# Single edits to a minibinder against Aeromonas lysozyme

The surface covered by the binder is a short strand of an Aeromonas lysozyme, together with nearby loops and the start of a helix. The binder is an 84-residue miniprotein. All structures and outcomes described here are computational predictions, not measurements.

Target sequence: MSLTENIKSGEGTKEYQRHIGTFDNGMFLRYKDSLGYWTIGYGHLIKPNESYTRITEDKAEEFLMMDIEQAKRGAIAIHGPMFHKVSPRIQNLLIEMVFQLGEDTARTFRRFNAALAEGDYDQAARELVSSRWYKQTPNRVKGHIDTLINQR

Starting binder: MSAPSRAELERAFEEIVRKFDADPRASPGVAQKLLPSNIRLLAEAISPDLNILTLEVEVGDYIVTLTHDRRTGKSTMRVRPKPR

Folding the sequences together gives this model.
Amino acid sequence: MSLTENIKSGEGTKEYQRHIGTFDNGMFLRYKDSLGYWTIGYGHLIKPNESYTRITEDKAEEFLMMDIEQAKRGAIAIHGPMFHKVSPRIQNLLIEMVFQLGEDTARTFRRFNAALAEGDYDQAARELVSSRWYKQTPNRVKGHIDTLINQR
Amino acid sequence: MSAPSRAELERAFEEIVRKFDADPRASPGVAQKLLPSNIRLLAEAISPDLNILTLEVEVGDYIVTLTHDRRTGKSTMRVRPKPR
């Protein structure tokens, strides 16, 4: 699956959101995420200077692309030159991590980040298994663990 | 933007504003119901203090941003061409 498909699957596809009532009559409706933050579209955290209550699919796609680009810049800031040396599947993992957790939180995964810098993908996978991130969102992080284990 | 399309948008917006002023907590979704079919709602925003309503709509080749402040009764309209 592509990066955008993975994020939509994890944040809630249009079809899923139609089922639970956060997509209605062609528009995404704002909702509170599990931490109580106002969210809209595909995991877009509504900023203090934004007050969206409804947006179209096209607007949600625009936010997703902007948020992915911001997450990529954050992943590059955390990992430096190593980001460009790993496989596209690992790059996408690092982008998704920043997308979900934010740059500051992703930076605190020091043992995971160090294992990646050494190319030790088995150790990186073990660090995710023991993480609070895995405990809180096990289905999402399981895919990342499988990606790391299958690096050959 | 054509004068008939502008007049139609302004008429719909006046009704939307009346409902927003009367009950801003019930306002989400009202614009989508009241806008004519040739005017597509792109985004709706309501400030946390419930005083500012902003609509972004598509009218032909234009994007129109409409804002209303319940405290002052003032509304604005900004028209720009659609991006490519």
């Amino acid at each position: 699956m592509s990066l955008t498909e993975n994020i939509k699957s994890g944040e809630g596809t249009k079809e899923y959101q139609r089922h639970i009532g956060t997509f209605d009559n062609g528009m995404f409706l704002r909702y509170k995420d599990s931490l109580g933050y106002w969210t809209i579209g595909y995991g877009h955290l509504i900023k203090p200077n934004e007050s969206y209550t409804r947006i179209t699919e096209d607007k949600a796609e625009e936010f997703l692309m902007m948020d992915i680009e911001q997450a990529k810049r954050g992943a590059i800031a955390i990992h430096g030159p190593m980001f460009h040396k790993v496989s596209p599947r690992i790059q996408n993992l690092l982008i998704e991590m920043v997308f979900q957790l934010g740059e500051d939180t992703a930076r605190t995964f020091r043992r995971f980040n160090a294992a990646l810098a050494e190319g030790d993908y088995d150790q990186a996978a073990r660090e995710l298994v023991s993480s609070r991130w895995y405990k809180q969102t096990p289905n999402r992080v399981k895919g990342h663990i499988d990606t790391l284990i299958n690096q050959r | 933007m054509s004068a008939p399309s502008r007049a139609e948008l302004e008429r719909a917006f006046e009704e939307i504003v009346r409902k927003f002023d009367a009950d801003p907590r019930a306002s989400p979704g009202v614009a989508q119901k009241l806008l004519p079919s040739n005017i597509r709602l792109l985004a709706e925003a309501i400030s946390p203090d419930l005083n500012i309503l902003t609509l972004e709509v598509e009218v032909g080749d234009y994007i129109v941003t409409l804002t209303h402040d319940r405290r002052t009764g003032k509304s604005t309209m900004r028209v720009r061409p659609k991006p490519r």

The target's strand runs from Thr53 to Ile55, with loop residues Ser51, Tyr52 and Thr56 on either side. Asp58 and Lys59 lie in the helix, and Asn25 and Met27 in a separate loop. The binder lays its first strand, Arg40 to Ile46, along this surface through backbone hydrogen bonds, while Gln32 and Glu56 reach in from its second helix and second strand. Each trial edits the incumbent, the best design so far, and is compared with it.

## Trial 1: E56F

The binder's Glu56, which forms a salt bridge with the target's Lys59, becomes phenylalanine. After E56F, the binder is predicted to lose affinity relative to the incumbent. The ring only grazes the target's Tyr52, and the bridge from the binder's Arg40 to the target's Asp58 also disappears. A bulky, uncharged group probably gains too little here to offset these losses.

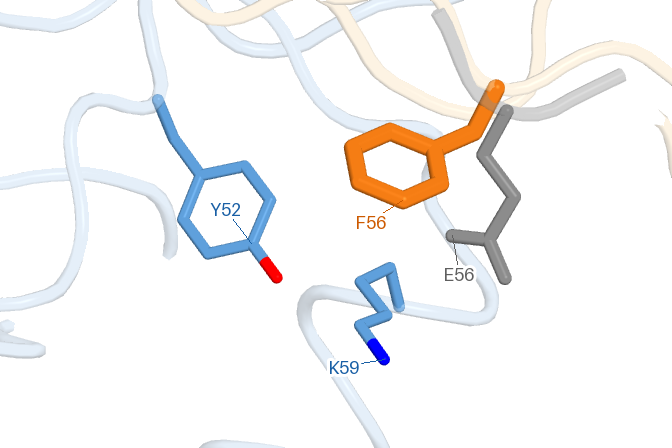
E56F near the target's Tyr52 and Lys59, with the old side chain in gray, the new one in orange and target residues in blue. Throughout, dashed lines are the polar contacts of just the one model drawn; some don't hold up in repeat predictions, and the text doesn't count them.

## Trial 2: R40Q

The binder's Arg40 pairs with the target's Asp58, and glutamine removes its positive charge. R40Q makes predicted binding weaker. Gln40 merely brushes the target's Thr56, which is probably a poor substitute for the salt bridge.

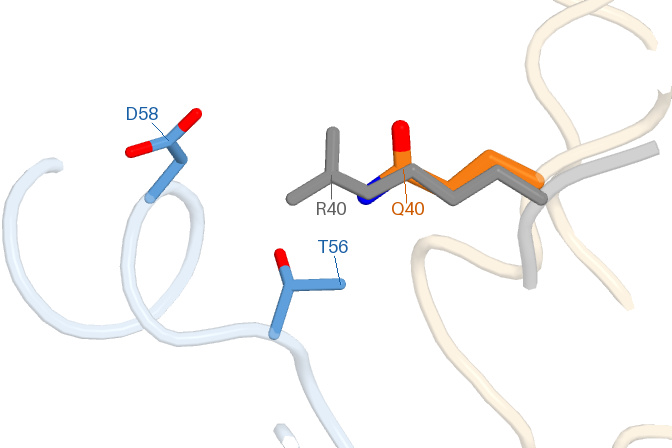
R40Q with the target's Thr56 and Asp58.

## Trial 3: E44L

The binder's Glu44 sits mid-strand, where it pairs its backbone with the target's Thr53 and Arg54, makes further hydrogen bonds to Thr53 and packs against Arg54. In the model, the E44L variant seems to bind far less strongly than the incumbent. No reliable binding mode emerges. Leucine has a backbone capable of the same pairing, so the missing carboxylate is a likely cause.

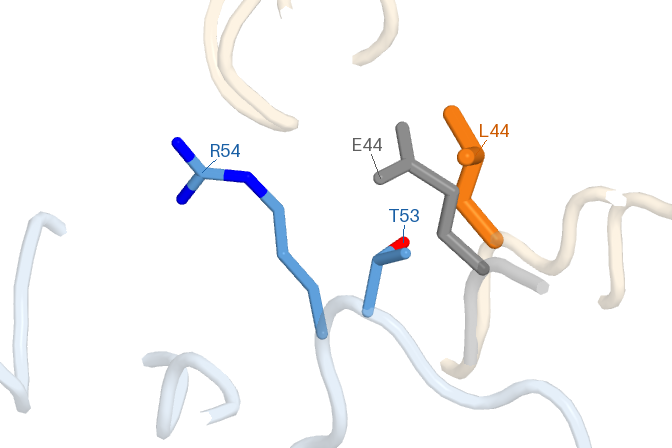
E44L laid onto the earlier design's pose, with the target's Thr53 and Arg54.

## Trial 4: A43D

The binder's Ala43 rests its methyl group against the target's Tyr52. The edit modeled here is A43D, and it appears to impair binding severely. The variant cannot be placed on the target with confidence. Aspartate plausibly forces a larger, charged group into a close nonpolar contact, where giving up its surrounding water is costly.

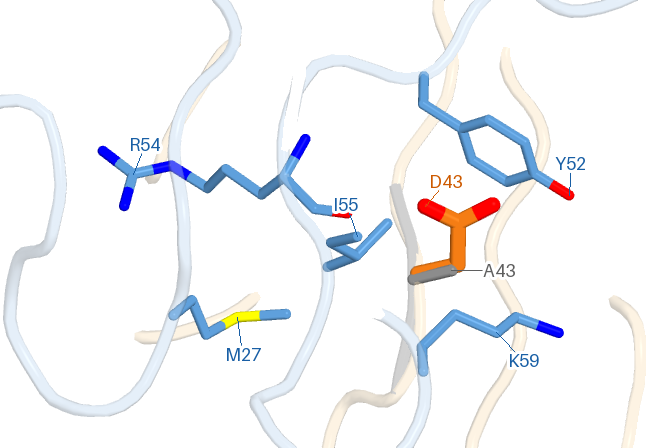
A43D laid onto the earlier design's pose, with the target's Met27, Tyr52, Arg54, Ile55 and Lys59.

## Trial 5: Q32E

The binder's Gln32 hydrogen-bonds to the backbone of the target's Asn25 and to Arg54, and packs against Asn25 and Met27. Q32E leaves the design a much weaker binder in the prediction, with an uncertain position on the target. Glutamate has nearly the same shape but is charged and lacks the amide hydrogen-bond donor. Either difference may be unwelcome at this loop, despite the nearby arginine.

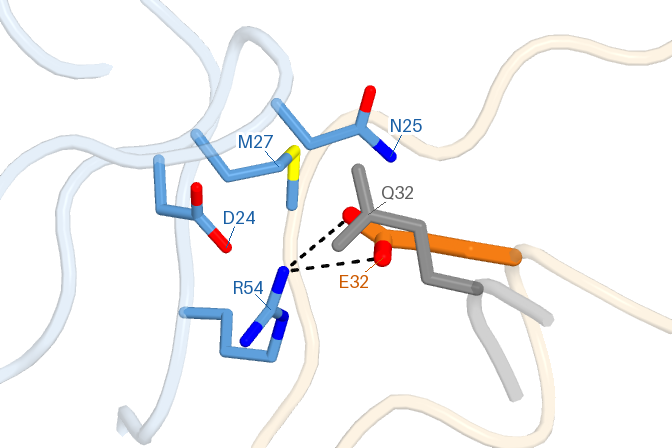
Q32E with the target's Asp24, Asn25, Met27 and Arg54.

## Trial 6: E44S

Serine puts a short hydroxyl side chain in place of the binder's Glu44, which contacts the target's Thr53 and Arg54. The computed result for E44S is probably a large loss in affinity. The model finds no convincing arrangement of the two proteins. Polarity alone seems insufficient, as serine has neither the reach nor the charge of glutamate.

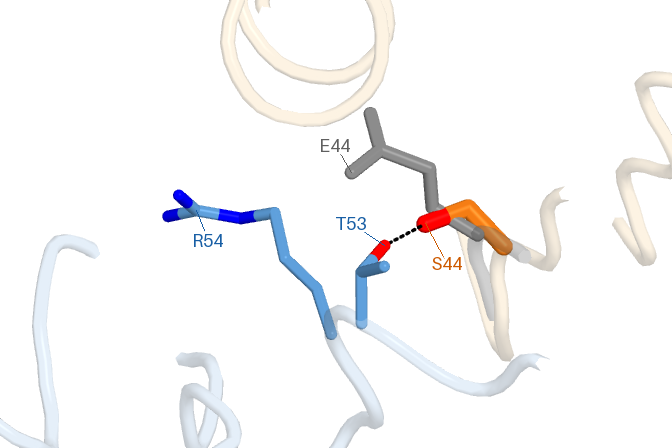
E44S with the target's Thr53 and Arg54.

## Trial 7: E44G

Glycine removes the side chain that the binder's Glu44 lays against the target's Thr53 and Arg54. After E44G, the binder is expected to show a large loss in affinity relative to the incumbent. Its placement is unresolved. The absent glutamate contacts are the likely cause, and glycine's flexibility may also loosen the strand.

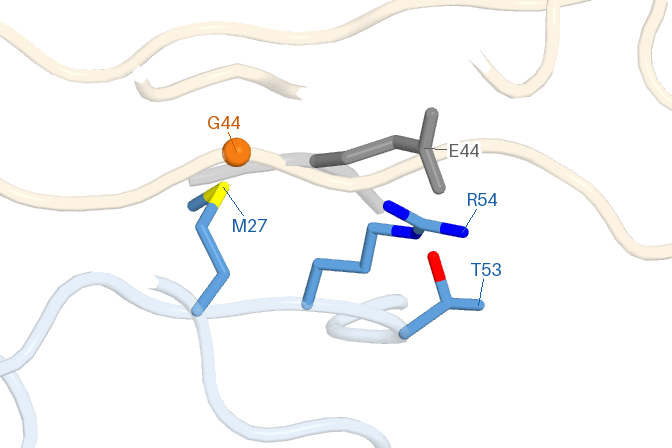
E44G with the target's Met27, Thr53 and Arg54.

## Trial 8: L42I

The binder's Leu42 pairs its backbone with the target's Thr56 and packs against the same residue. L42I makes predicted binding stronger, and the variant becomes the incumbent. Ile42 keeps the backbone bond, but the packing on Thr56 is gone, as is the bridge from the binder's Arg40 to the target's Asp58. The contacts therefore do not explain the gain. Isoleucine branches at its beta carbon and generally favors strands, so it may steady the binder's pairing edge.

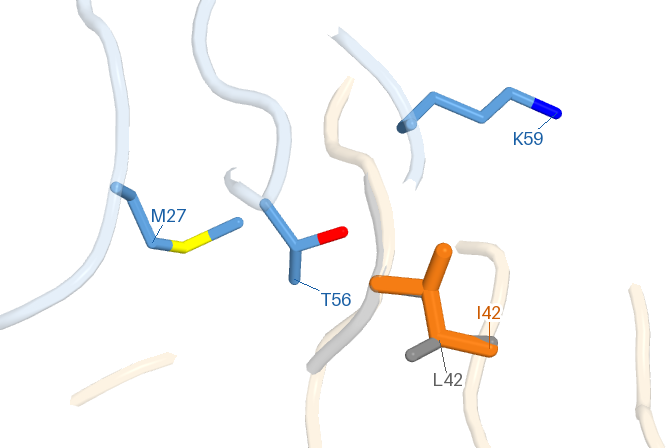
L42I with the target's Met27, Thr56 and Lys59.

## Trial 9: A45S

The binder's Ala45 packs against the target's Ser51 and Tyr52, and serine adds a hydroxyl to it. The A45S variant seems, by prediction, to bind more strongly than the incumbent, and it is carried forward together with L42I. Ser45 touches Ser51 alone and makes no new hydrogen bond to the target. A small polar group may suit this loop, although the contacts offer no clear reason.

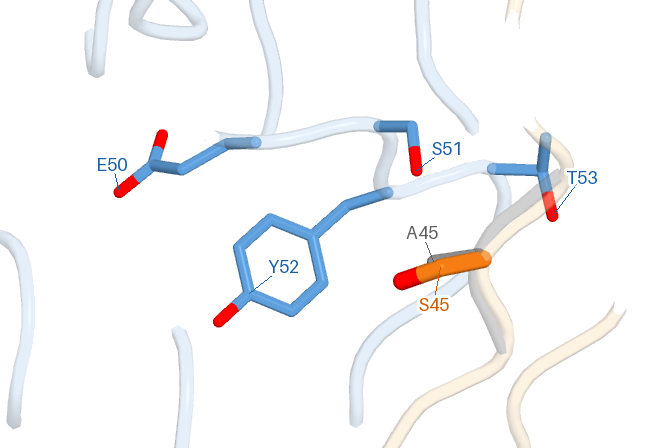
A45S with the target's Glu50, Ser51, Tyr52 and Thr53.

## Trial 10: E44K

Lysine reverses the charge of the binder's Glu44, which lies against the target's Thr53 and Arg54. As modeled, E44K appears to impair binding greatly, and no dependable complex is obtained. Lysine is long enough to reach, but it gives up the carboxylate and would probably be repelled by Arg54.

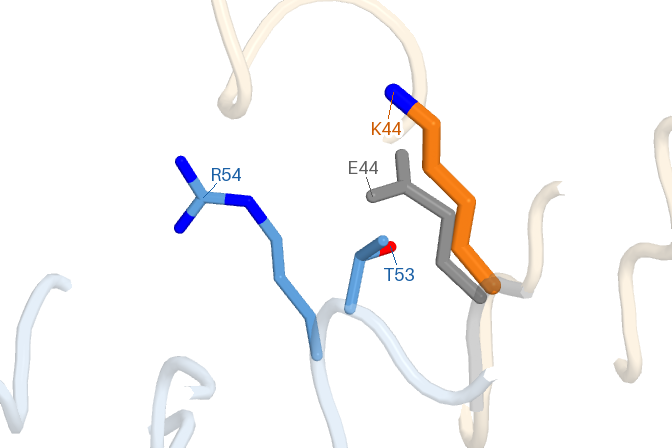
E44K laid onto the earlier design's pose, with the target's Thr53 and Arg54.

## Trial 11: L41Q

The binder's Leu41, packed against the target's Met27, becomes a polar glutamine. L41Q is predicted to leave the design a weaker binder. Gln41 still lies against Met27, so the difference probably comes from the quality of the contact: methionine's nonpolar side chain is better matched by a hydrocarbon than by an amide.

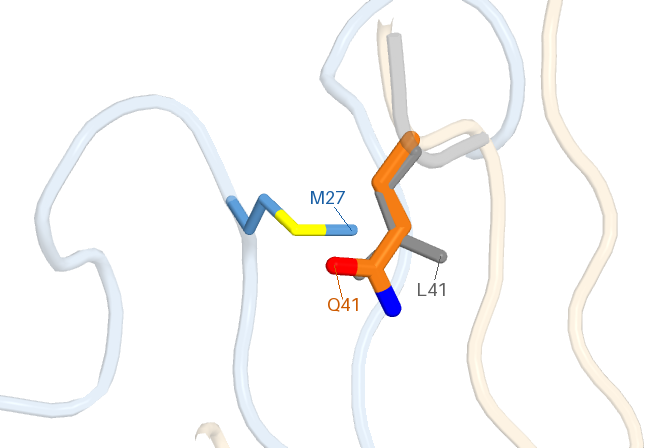
L41Q with the target's Met27.

## Trial 12: E56D

Aspartate shortens the binder's Glu56, the partner of the target's Lys59, while keeping its charge. For E56D, the prediction is probably no real difference in affinity, and the incumbent is retained. Asp56 has no persistent contact with the target, so the direct salt bridge appears dispensable in this design. The earlier loss with phenylalanine may instead reflect its bulk, its lack of charge or the accompanying loss of the Arg40 bridge.

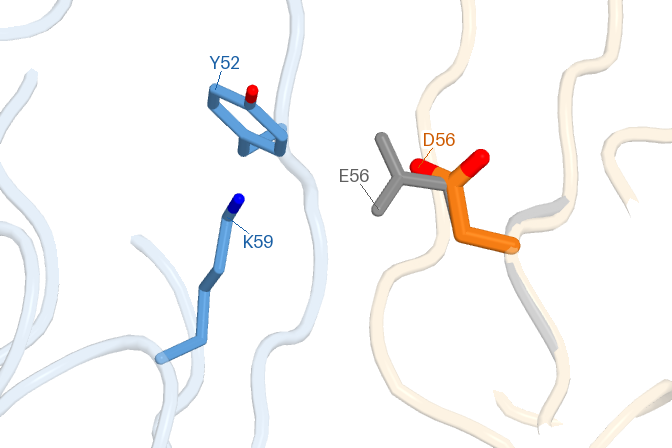
E56D with the target's Tyr52 and Lys59.

## Trial 13: E44R

Arginine replaces the binder's Glu44 opposite the target's Thr53 and Arg54. After E44R, computed affinity falls far below that of the incumbent. How the variant would sit on the target is unclear. As with lysine, the carboxylate is lost and a positive charge is brought near Arg54, which likely compounds the damage.

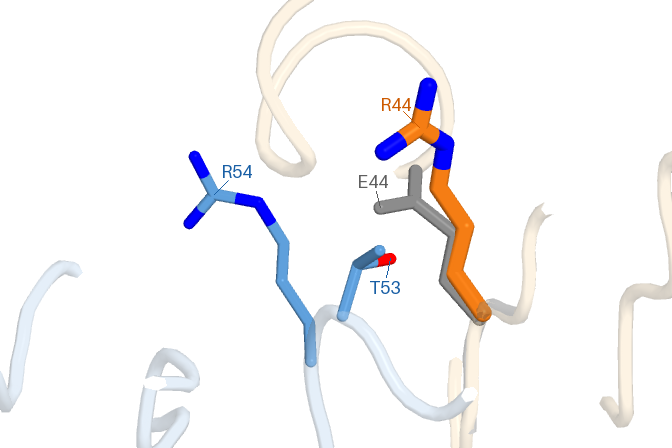
E44R laid onto the earlier design's pose, with the target's Thr53 and Arg54.

## Trial 14: S45R

The binder's Ser45, which touches the target's Ser51, becomes a long, positively charged arginine. S45R makes predicted binding much weaker. Arg45 packs against both Ser51 and Tyr52, so wider contact brings no benefit. Alanine touches the same pair with a much smaller side chain, which suggests that arginine's size or charge is at fault.

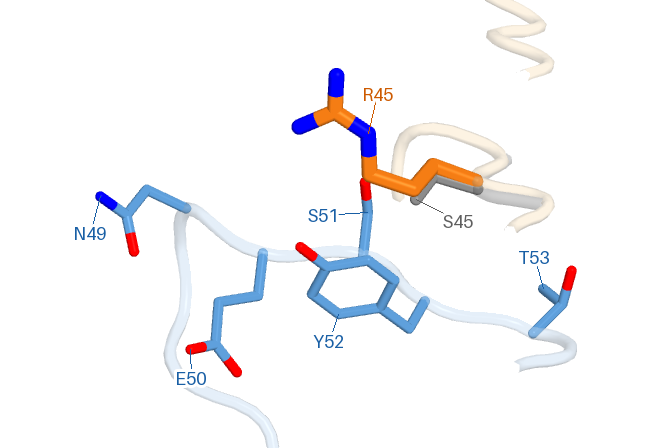
S45R with the target's Asn49, Glu50, Ser51, Tyr52 and Thr53.

## Trial 15: I42L

In the incumbent, the binder's Ile42 pairs its backbone with the target's Thr56 and now also packs against Lys59. The edit restores leucine while keeping Ser45. The I42L variant is predicted to bind far less strongly than the incumbent. The backbone bond survives, but the Lys59 contact does not. Isoleucine is thus favored with either alanine or serine at position 45, perhaps for its strand preference and, here, its fit against the lysine.

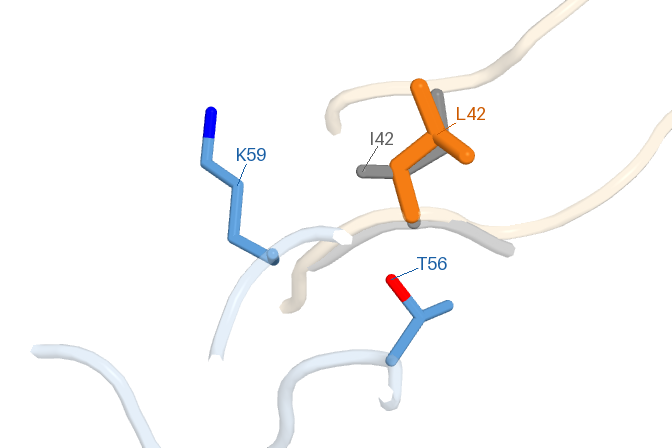
I42L with the target's Thr56 and Lys59.

## Trial 16: E44A

Alanine trims the binder's Glu44, bonded to the target's Thr53 and packed against Arg54, to a methyl group. The modeled outcome of E44A is probably a large drop in affinity, with no trustworthy binding mode. Alanine adds no bulk or opposing charge and lacks glycine's flexibility, so the result points to the glutamate side chain itself as the missing element.

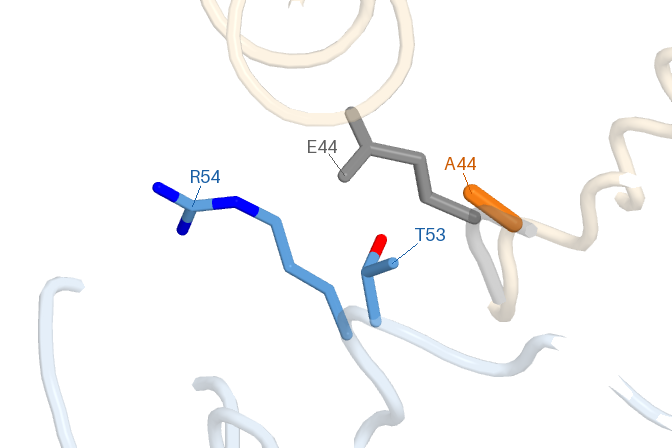
E44A with the target's Thr53 and Arg54.

## The final design

The best design overall carries L42I+A45S. Its interface is modeled with confidence and includes both original salt bridges, and it is predicted to bind far better than the starting design.

Final binder: MSAPSRAELERAFEEIVRKFDADPRASPGVAQKLLPSNIRLIAESISPDLNILTLEVEVGDYIVTLTHDRRTGKSTMRVRPKPR

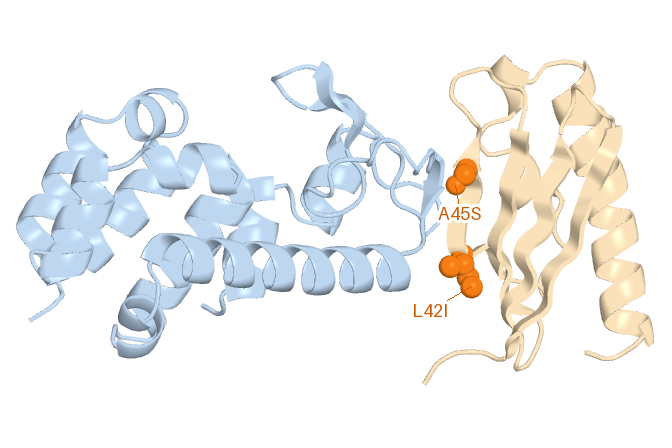
The whole final complex, with the target in pale blue, the binder in pale orange and the side chains that differ from the start as orange spheres.

## What this target wants from a binder

The predictions favor a binder strand that pairs its backbone with the target's Ser51, Thr53, Arg54 and Thr56 through positions 46, 44 and 42. At its center they favor glutamate at 44, facing Thr53 and Arg54. Every replacement tried there, whether small, nonpolar or positive, is strongly disfavored.

Elsewhere on the binder, the models prefer beta-branched isoleucine to leucine at 42 and a small serine at 45. They also favor nonpolar contacts from Ala43 to the target's Tyr52 and from Leu41 to its Met27, and a neutral Gln32 against the loop holding Asn25. Arg40 is preferred to glutamine near the target's Asp58, although one improved variant lacks that bridge. Position 56 accepts either acidic residue.

Beyond any loss of Glu44, the changes the predictions most discourage are a negative charge at 32 or 43, arginine at 45 and a return to leucine at 42. Glutamine at 41 and phenylalanine at 56 carry smaller but clear predicted costs.